The binder covers a surface of a bacterial STAS domain-containing protein where helices meet loops. This patch mixes acidic and neutral polar side chains with a tyrosine and exposed backbone groups. Every structure described here is a computed model, and every binding outcome is a prediction from those models rather than a measurement.

The target sequence is MIILNFAHPLTAEQRAQIEALTGEPVDQVITVGVHFDNAQPFLPQLEALMAQIPLDAETWQTASILVNPPSLNFITALLLAELHGRMGYFPPIIRLRPLNTVPPRYEVAEILNLNAVREAARARRYRG

The starting minibinder, 63 residues long, is NSRKRFRRIIKRLIRIYANGDDEEDLENVLSFIKKMEDEKFKKEALKVYKIVKKKMEERRKRQ

This is the structural model for those sequences.
Amino acid sequence: MIILNFAHPLTAEQRAQIEALTGEPVDQVITVGVHFDNAQPFLPQLEALMAQIPLDAETWQTASILVNPPSLNFITALLLAELHGRMGYFPPIIRLRPLNTVPPRYEVAEILNLNAVREAARARRYRG
Amino acid sequence: NSRKRFRRIIKRLIRIYANGDDEEDLENVLSFIKKMEDEKFKKEALKVYKIVKKKMEERRKRQ
Repeated sequence: MIILNFAHPLTAEQRAQIEALTGEPVDQVITVGVHFDNAQPFLPQLEALMAQIPLDAETWQTASILVNPPSLNFITALLLAELHGRMGYFPPIIRLRPLNTVPPRYEVAEILNLNAVREAARARRYRG
Repeated sequence: NSRKRFRRIIKRLIRIYANGDDEEDLENVLSFIKKMEDEKFKKEALKVYKIVKKKMEERRKRQ
């Protein structure tokens, strides 16, 4: 599986947690720094961000992709729309949660299957 | 490698049917199958594509 990481680098422990939760090996981690200028429109900055990701159209549509989202909610919302357009469905996302440690560390709490959420909601449209 | 590419294509075909994705997504995958270099894997992927396409057409007619 390919991990698209839009946040802090994932630790070896976190990568092992991801493999345990998904049952898939991590083949590649692509880390992209997310630094949008809040004073400028976000869509051109999203285009520049996406240009840094070296995946072709076939890989976008066929690979197993897992996303660690960026921290700012507006960027995450735009990114998920963009990724759905490229992939044809929503990628799953990583949920990190803080451990009660000093300094603070984060564990992988779960993998959120966004596409399953979408499909369950769509099913309600047709059964209602 | 050819096996990895094949597995990815098959998984996507199955997901297209399961998710109720549209025919554009299915036809994009056909274009990727046509570019496959391993003829045995290409032939098998085409078989699965035809099954998925037929099942999607049958589901559409029942709606």

Along the binder's first helix, Arg5 and Lys11 form salt bridges with target glutamates, while Arg8, Arg12, Arg15 and Asn19 supply packing and hydrogen bonds. Its second helix contributes Asn28 and Phe32. Each replacement is made in the working design, the best one so far, beginning with this sequence.

Is it true that p.Lys11Arg would impair recognition of the target? No, predicted recognition stays about steady. Binder Lys11 forms a salt bridge with target Glu24, whereas arginine rests against Ser64. Elsewhere, binder Arg5 gains packing against target Glu58, and binder Arg15 loses its packing against target Tyr89. These changes may roughly cancel, and the working design keeps lysine.

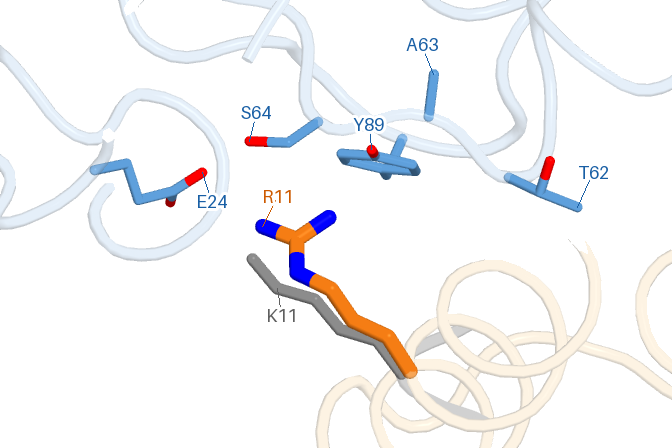
The replacement p.Lys11Arg is shown with the old side chain in gray, the new one in orange, and target residues including Glu24, Ser64 and Tyr89 in blue. Each close-up shows one of several predicted models, with close polar atoms joined by dashes; a bond that most other predictions lack is treated as absent in the text.

Is the p.Asn19His design going to bind the target worse? No, it is predicted to bind about equally. Histidine preserves the asparagine's hydrogen bond to target Asn115 and adds contact with Glu119. Either polar side chain seems able to serve here, and the extra contact brings no clear benefit, so Asn19 stays.

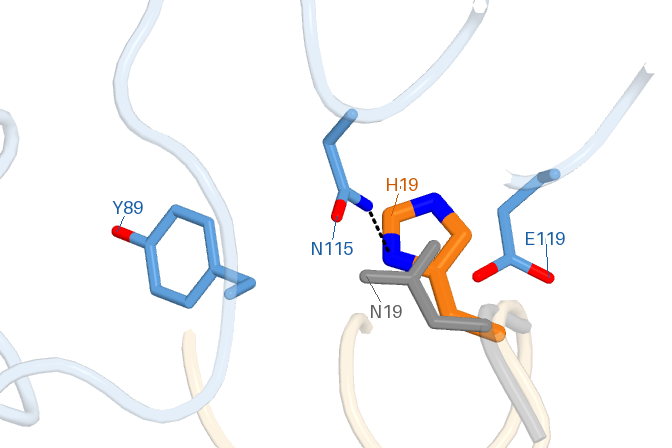
The replacement p.Asn19His appears beside target Tyr89, Asn115 and Glu119.

Suppose p.Arg12Leu and p.Gly20Asp are swapped in together. Would that be an upgrade for binding? No, the prediction is a large downgrade. Binder Arg12 hydrogen-bonds to the backbone of target Gln61 and lies against Gln61, Thr62 and Tyr89, while binder Gly20, in a loop, has no lasting contact. The new design cannot be placed reliably on the target. Leucine cannot supply that hydrogen bond, and aspartate adds charge and restricts the loop, but their effects cannot be separated. Neither is kept.

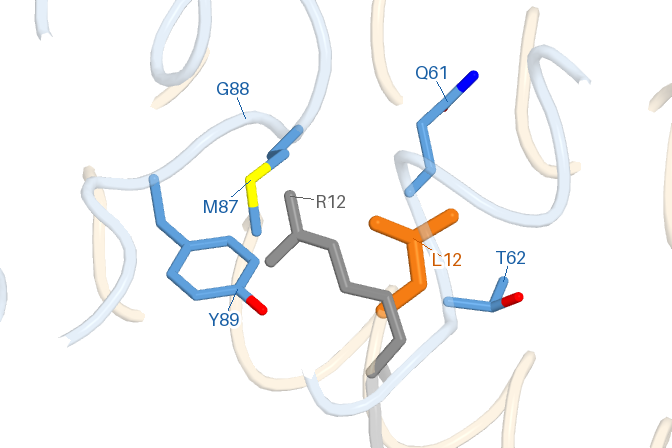
The replacement p.Arg12Leu is shown among target Gln61, Thr62, Met87, Gly88 and Tyr89.

Relative to the working design, would p.Phe32Lys be expected to raise or lower binding? Lower it, most likely by a wide margin. The binder's Phe32 ring lies across target Glu58, Gln61 and Thr62, and with lysine no dependable binding arrangement emerges. Although a positive charge near Glu58 looks attractive, this spot appears to prefer a broad nonpolar face. Phe32 stays.

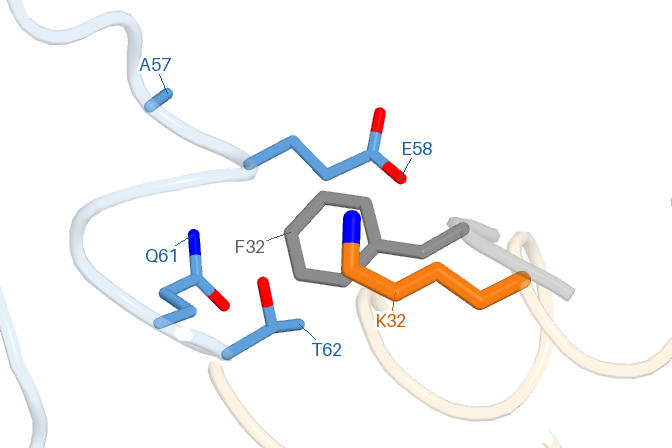
The replacement p.Phe32Lys faces target Ala57, Glu58, Gln61 and Thr62.

Might p.Lys4His, p.Arg8Phe and p.Arg15Tyr together make this a weaker binder? Yes, a far weaker one in the prediction. Binder Lys4 only grazes target Asp27, but Arg8 rests on target Thr62 and Ala63, and Arg15 both touches and hydrogen-bonds to target Tyr89. The altered binder's position is uncertain. Rigid rings may suit this partly acidic surface less well than flexible, positive side chains, though no single replacement can be blamed. All three are dropped.

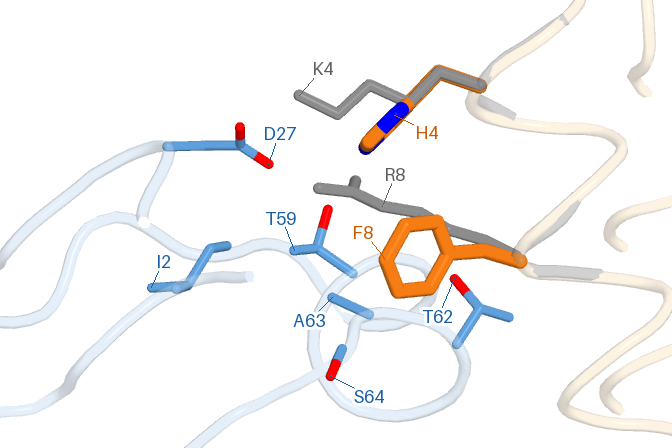
The replacements p.Arg8Phe and p.Lys4His are overlaid on the earlier pose near target Asp27, Thr62 and Ala63.

The pair p.Arg5Tyr and p.Asp21Thr would impair recognition of the target. True? True, predicted recognition is severely impaired. Tyrosine cannot reproduce binder Arg5's salt bridge with target Glu58, while threonine removes the negative charge that binder Asp21 holds near target Glu119. No trustworthy complex results, so any relief of repulsion seems insufficient. The pair is discarded.

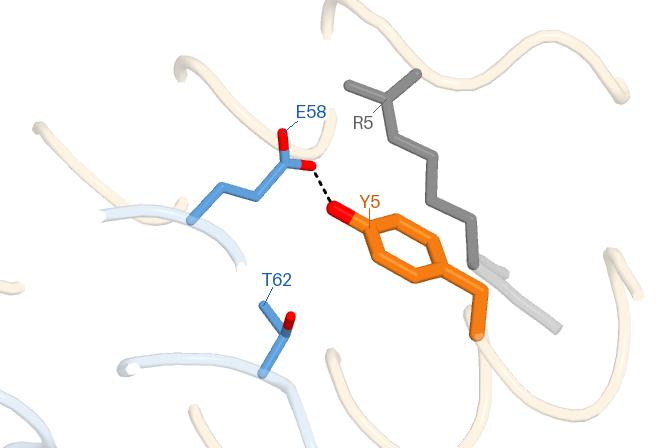
The replacement p.Arg5Tyr is drawn with target Glu58 and Thr62.

Is a design with p.Arg8Ser and p.Phe32Lys going to bind worse? Yes, it is predicted to bind much worse. Serine is probably too short to match binder Arg8's packing against target Thr62 and Ala63, and lysine again removes the ring covering target Glu58, Gln61 and Thr62. The new contacts cannot be established. Since p.Phe32Lys is very damaging alone, this says little about serine, and neither is adopted.

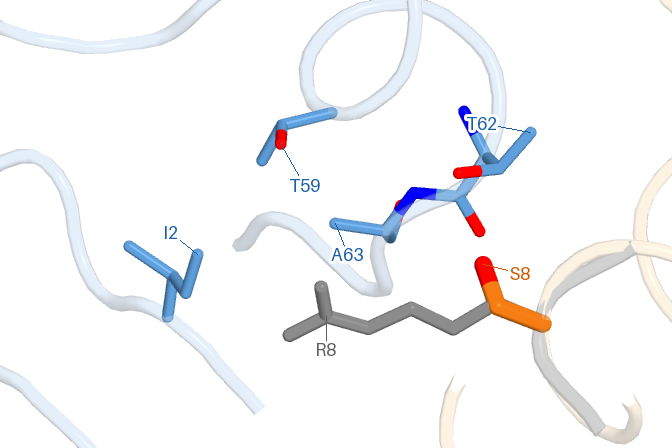
The replacement p.Arg8Ser is superimposed on the earlier pose beside target Ile2, Thr59, Thr62 and Ala63.

Suppose the binder receives p.Ile9Gln and p.Arg12Phe. Would that be an upgrade? No, it is a steep computed downgrade. Binder Ile9 only brushes target Glu58 and Thr62, so it may mainly support the binder's own fold. Phenylalanine is bulky and lacks Arg12's ability to hydrogen-bond to the target's Gln61 backbone. Either change could matter, and the modeled complex is too uncertain to decide. The working design is unchanged.

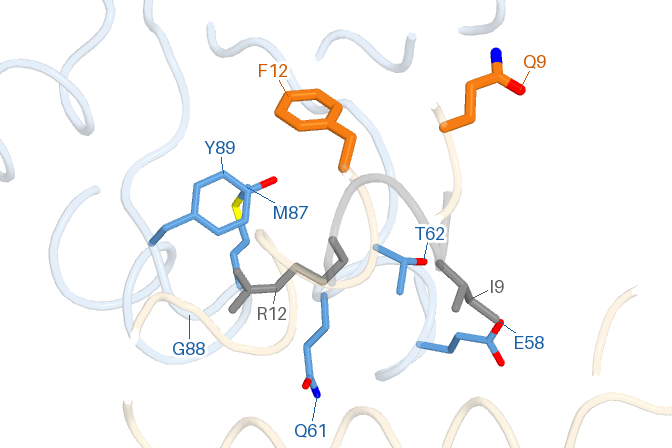
The replacements p.Arg12Phe and p.Ile9Gln are laid over the earlier pose near target Glu58, Gln61, Thr62 and Tyr89.

Compared with the working design, should p.Arg8Lys with p.Gly20Tyr raise or lower binding? They are expected to lower it sharply. Lysine keeps binder Arg8's charge but lacks its flat guanidinium group, which may help it fit against target Thr62 and Ala63. Tyrosine could also distort the binder loop, where Gly20 makes no regular target contact. With no credible placement of this design, both explanations remain open, and both replacements are set aside.

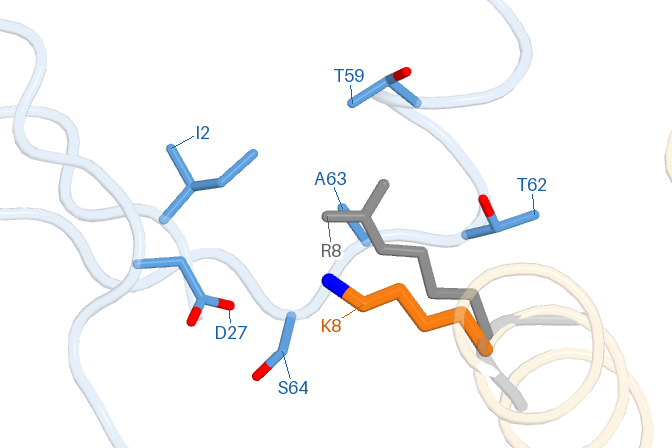
The replacement p.Arg8Lys is mapped onto the earlier pose near target Asp27, Thr62, Ala63 and Ser64.

Could p.Arg5Tyr on its own make this a weaker binder? Yes, predicted binding is much weaker. The charge that pairs with target Glu58 is gone, and the binder finds no well-defined position. This replacement is therefore enough to account for the earlier result with p.Asp21Thr, and it suggests that the salt bridge anchors the first helix. Arg5 stays.

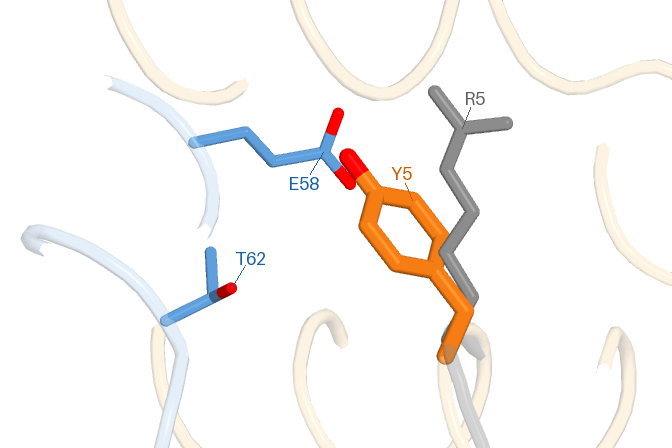
The replacement p.Arg5Tyr is overlaid on the earlier pose next to target Glu58 and Thr62.

Is it true that p.Arg15Lys with p.Val29Ile would impair recognition? Not true; recognition is predicted to improve. Binder Lys15 only skims target Tyr89, giving up arginine's hydrogen bond and packing. On the second helix, Ile29 just reaches target Gln61 and Thr62, where valine has no steady contact. The larger nonpolar side chain may improve the fit, but these faint contacts do not really explain the gain. Both replacements enter the working design.

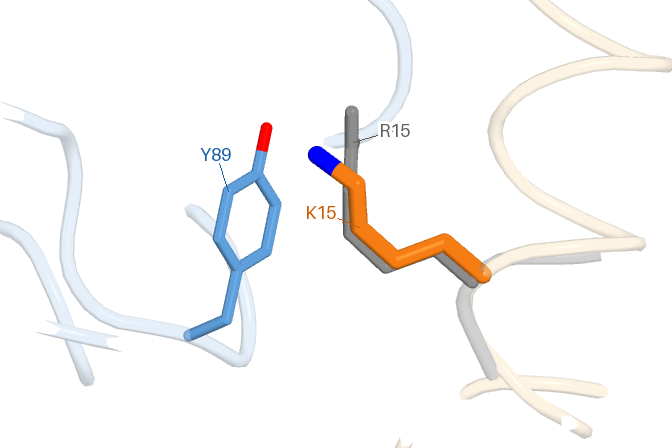
The replacement p.Arg15Lys is shown beside target Tyr89.

Is the p.Asp21Gln design going to bind the target worse? No, it is predicted to bind far better. Binder Asp21 sits near the like charge of target Glu119. Neutral glutamine instead hydrogen-bonds to the backbone of target Met87 and settles against Gly88 and Tyr89. Binder Asn19 gains packing with target Tyr89 and a backbone hydrogen bond to Asn115. Binder Arg12 gains a hydrogen bond to target Tyr89, while losing one to the Met87 backbone and its packing against Gln61. Less repulsion and a closer loop fit probably both help, and Gln21 is carried forward.

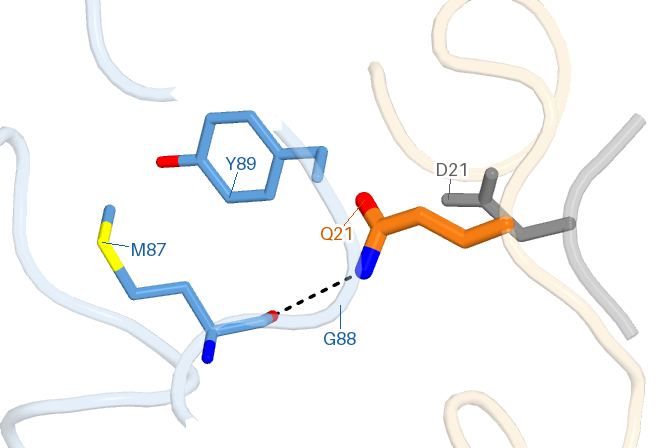
The replacement p.Asp21Gln appears with target Met87, Gly88 and Tyr89.

Suppose p.Lys4Glu, p.Arg12Ala and p.Lys15Arg go in together. Would that be an upgrade? Yes, a predicted upgrade. Binder Ala12 still touches target Thr62 but gives up arginine's contacts with Gln61 and Tyr89. The restored Arg15, unlike the unengaged lysine, hydrogen-bonds to the backbone of target Thr62 and Ala63, and both bonds to and rests on Tyr89. A small residue at position 12 may make room for this reach, which leucine and phenylalanine might obstruct.

Binder Asn19 also gains packing and a hydrogen bond with target Asn115, although Gln21 loses its bond to target Met87 and Phe32 its contact with target Thr62. Binder position 4, previously without a steady partner, now puts negative charge near target Asp27, so Glu4 may simply be tolerated. All three replacements join the working design, with their individual contributions unresolved.

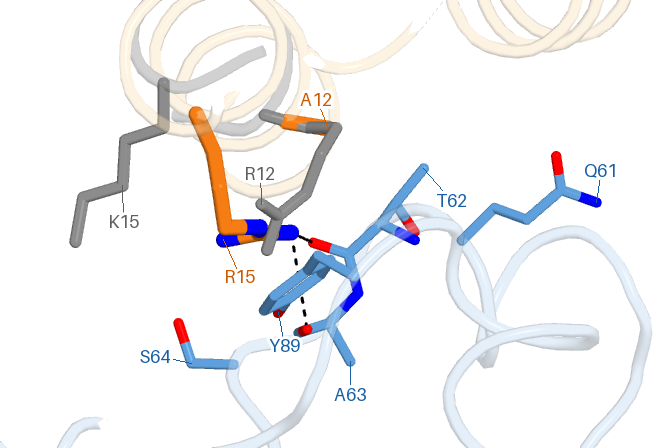
The replacements p.Arg12Ala and p.Lys15Arg are shown with target Gln61, Thr62, Ala63, Ser64 and Tyr89.

Relative to the working design, would p.Asp25His be expected to raise or lower binding? Lower it, most likely. On the binder's second helix, histidine presses against target Gly88, which aspartate scarcely reaches, and Asn28 gains packing with target Gln61. However, binder Asn19 loses its packing against target Tyr89 and a hydrogen bond to Asn115. Those losses may outweigh the gains, and Asp25 stays.

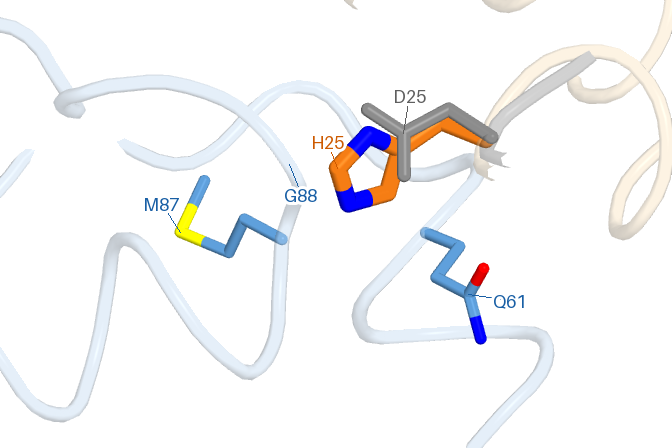
The replacement p.Asp25His is drawn near target Gln61, Met87 and Gly88.

Might p.Lys50Glu, p.Lys55Leu and p.Arg59Glu make this a weaker binder? Yes, computed binding is far weaker. These positions lie on the binder's third helix and have no persistent target contact before or after. Yet binder Arg15 loses its hydrogen bonds to target Tyr89 and the Thr62 and Ala63 backbone, bonding to the Gln61 backbone instead. A less positive binder may be less attracted to this acidic patch, or its helices may shift, but the link is uncertain. None is retained.

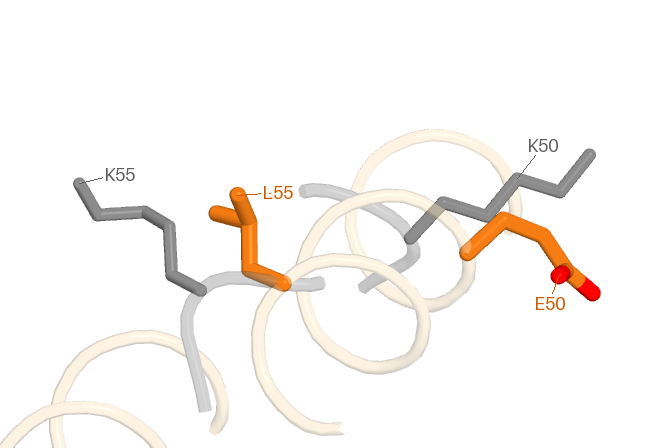
The replacements p.Lys50Glu and p.Lys55Leu are shown with no target residue close enough to draw.

Together, p.Arg8Val, p.Asn19Gln and p.Phe32Asn would impair recognition. True? True, the predicted impairment is large. They alter separate footholds at once: binder Arg8 on target Thr62 and Ala63, Asn19 on target Tyr89 and Asn115, and Phe32 on target Glu58 and Gln61. The resulting complex is too uncertain to read. Losing the ring is a plausible cause, though it is not isolated here, and the set is rejected.

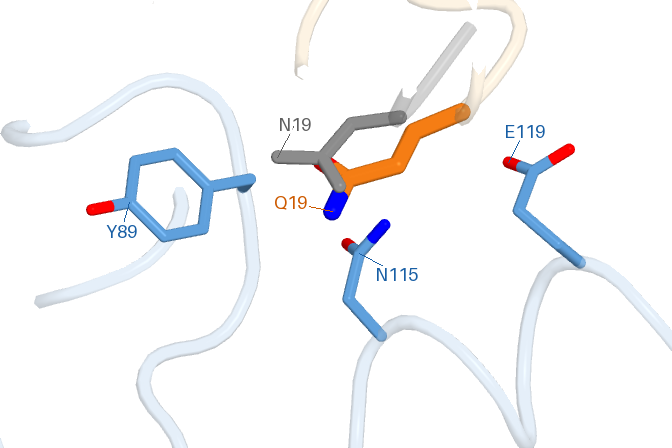
The replacement p.Asn19Gln appears beside target Tyr89, Asn115 and Glu119.

Is a design with p.Ala12Met and p.Phe32Asp going to bind worse? Yes, far worse, according to the prediction. Binder Met12 adds target Glu58 to alanine's contact with Thr62, but Asp32 loses the ring's hold on target Glu58 and Gln61, and the binder shifts. Binder Arg8 leaves target Thr62 and Ala63 and takes over Arg5's salt bridge with target Glu58, while binder Arg15 gains a hydrogen bond to the target's Trp60 backbone. The new contacts apparently fail to compensate, and neither replacement is kept.

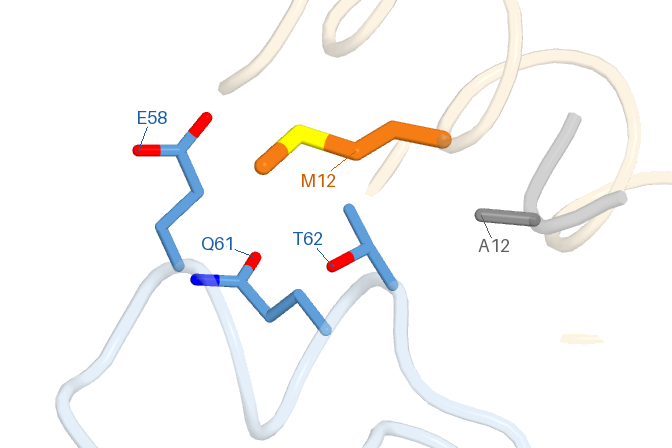
The replacement p.Ala12Met is shown with target Glu58, Gln61 and Thr62.

The best design overall carries p.Lys4Glu, p.Arg12Ala, p.Asp21Gln and p.Val29Ile, with position 15 back at its original arginine. Its interface is modeled with confidence, and it is predicted to bind far better than the start.

Its sequence is NSRERFRRIIKALIRIYANGQDEEDLENILSFIKKMEDEKFKKEALKVYKIVKKKMEERRKRQ

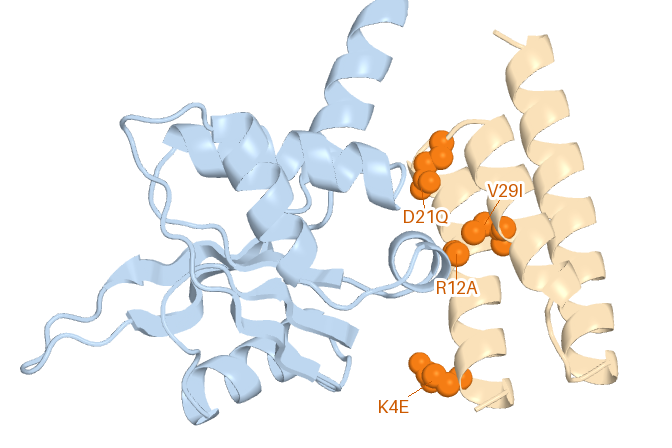
The whole final complex shows the target in pale blue and the binder in pale orange, with side chains that differ from the start as orange spheres.

Against this target, the predictions favor a binder with a positive Arg5 paired with target Glu58 and an aromatic Phe32 lying over target Glu58 and Gln61. They also favor neutral, polar Gln21 against target Gly88 and Tyr89. Single replacements support each of these choices. Combined replacements suggest keeping Arg8 against target Thr62 and Ala63, Ile29 against target Gln61, and a small Ala12 alongside an Arg15 that reaches the target's backbone and Tyr89. Binder position 19 suits a hydrogen-bonding partner for target Asn115, while binder Asn28 bonds to target Gln61 but remains untested.

The predictions argue against an acid at binder position 21, a histidine at 25, and removing either the charge at 5 or the ring at 32. They also caution against stripping positive residues from the third helix, even where those residues make no steady contact with the target.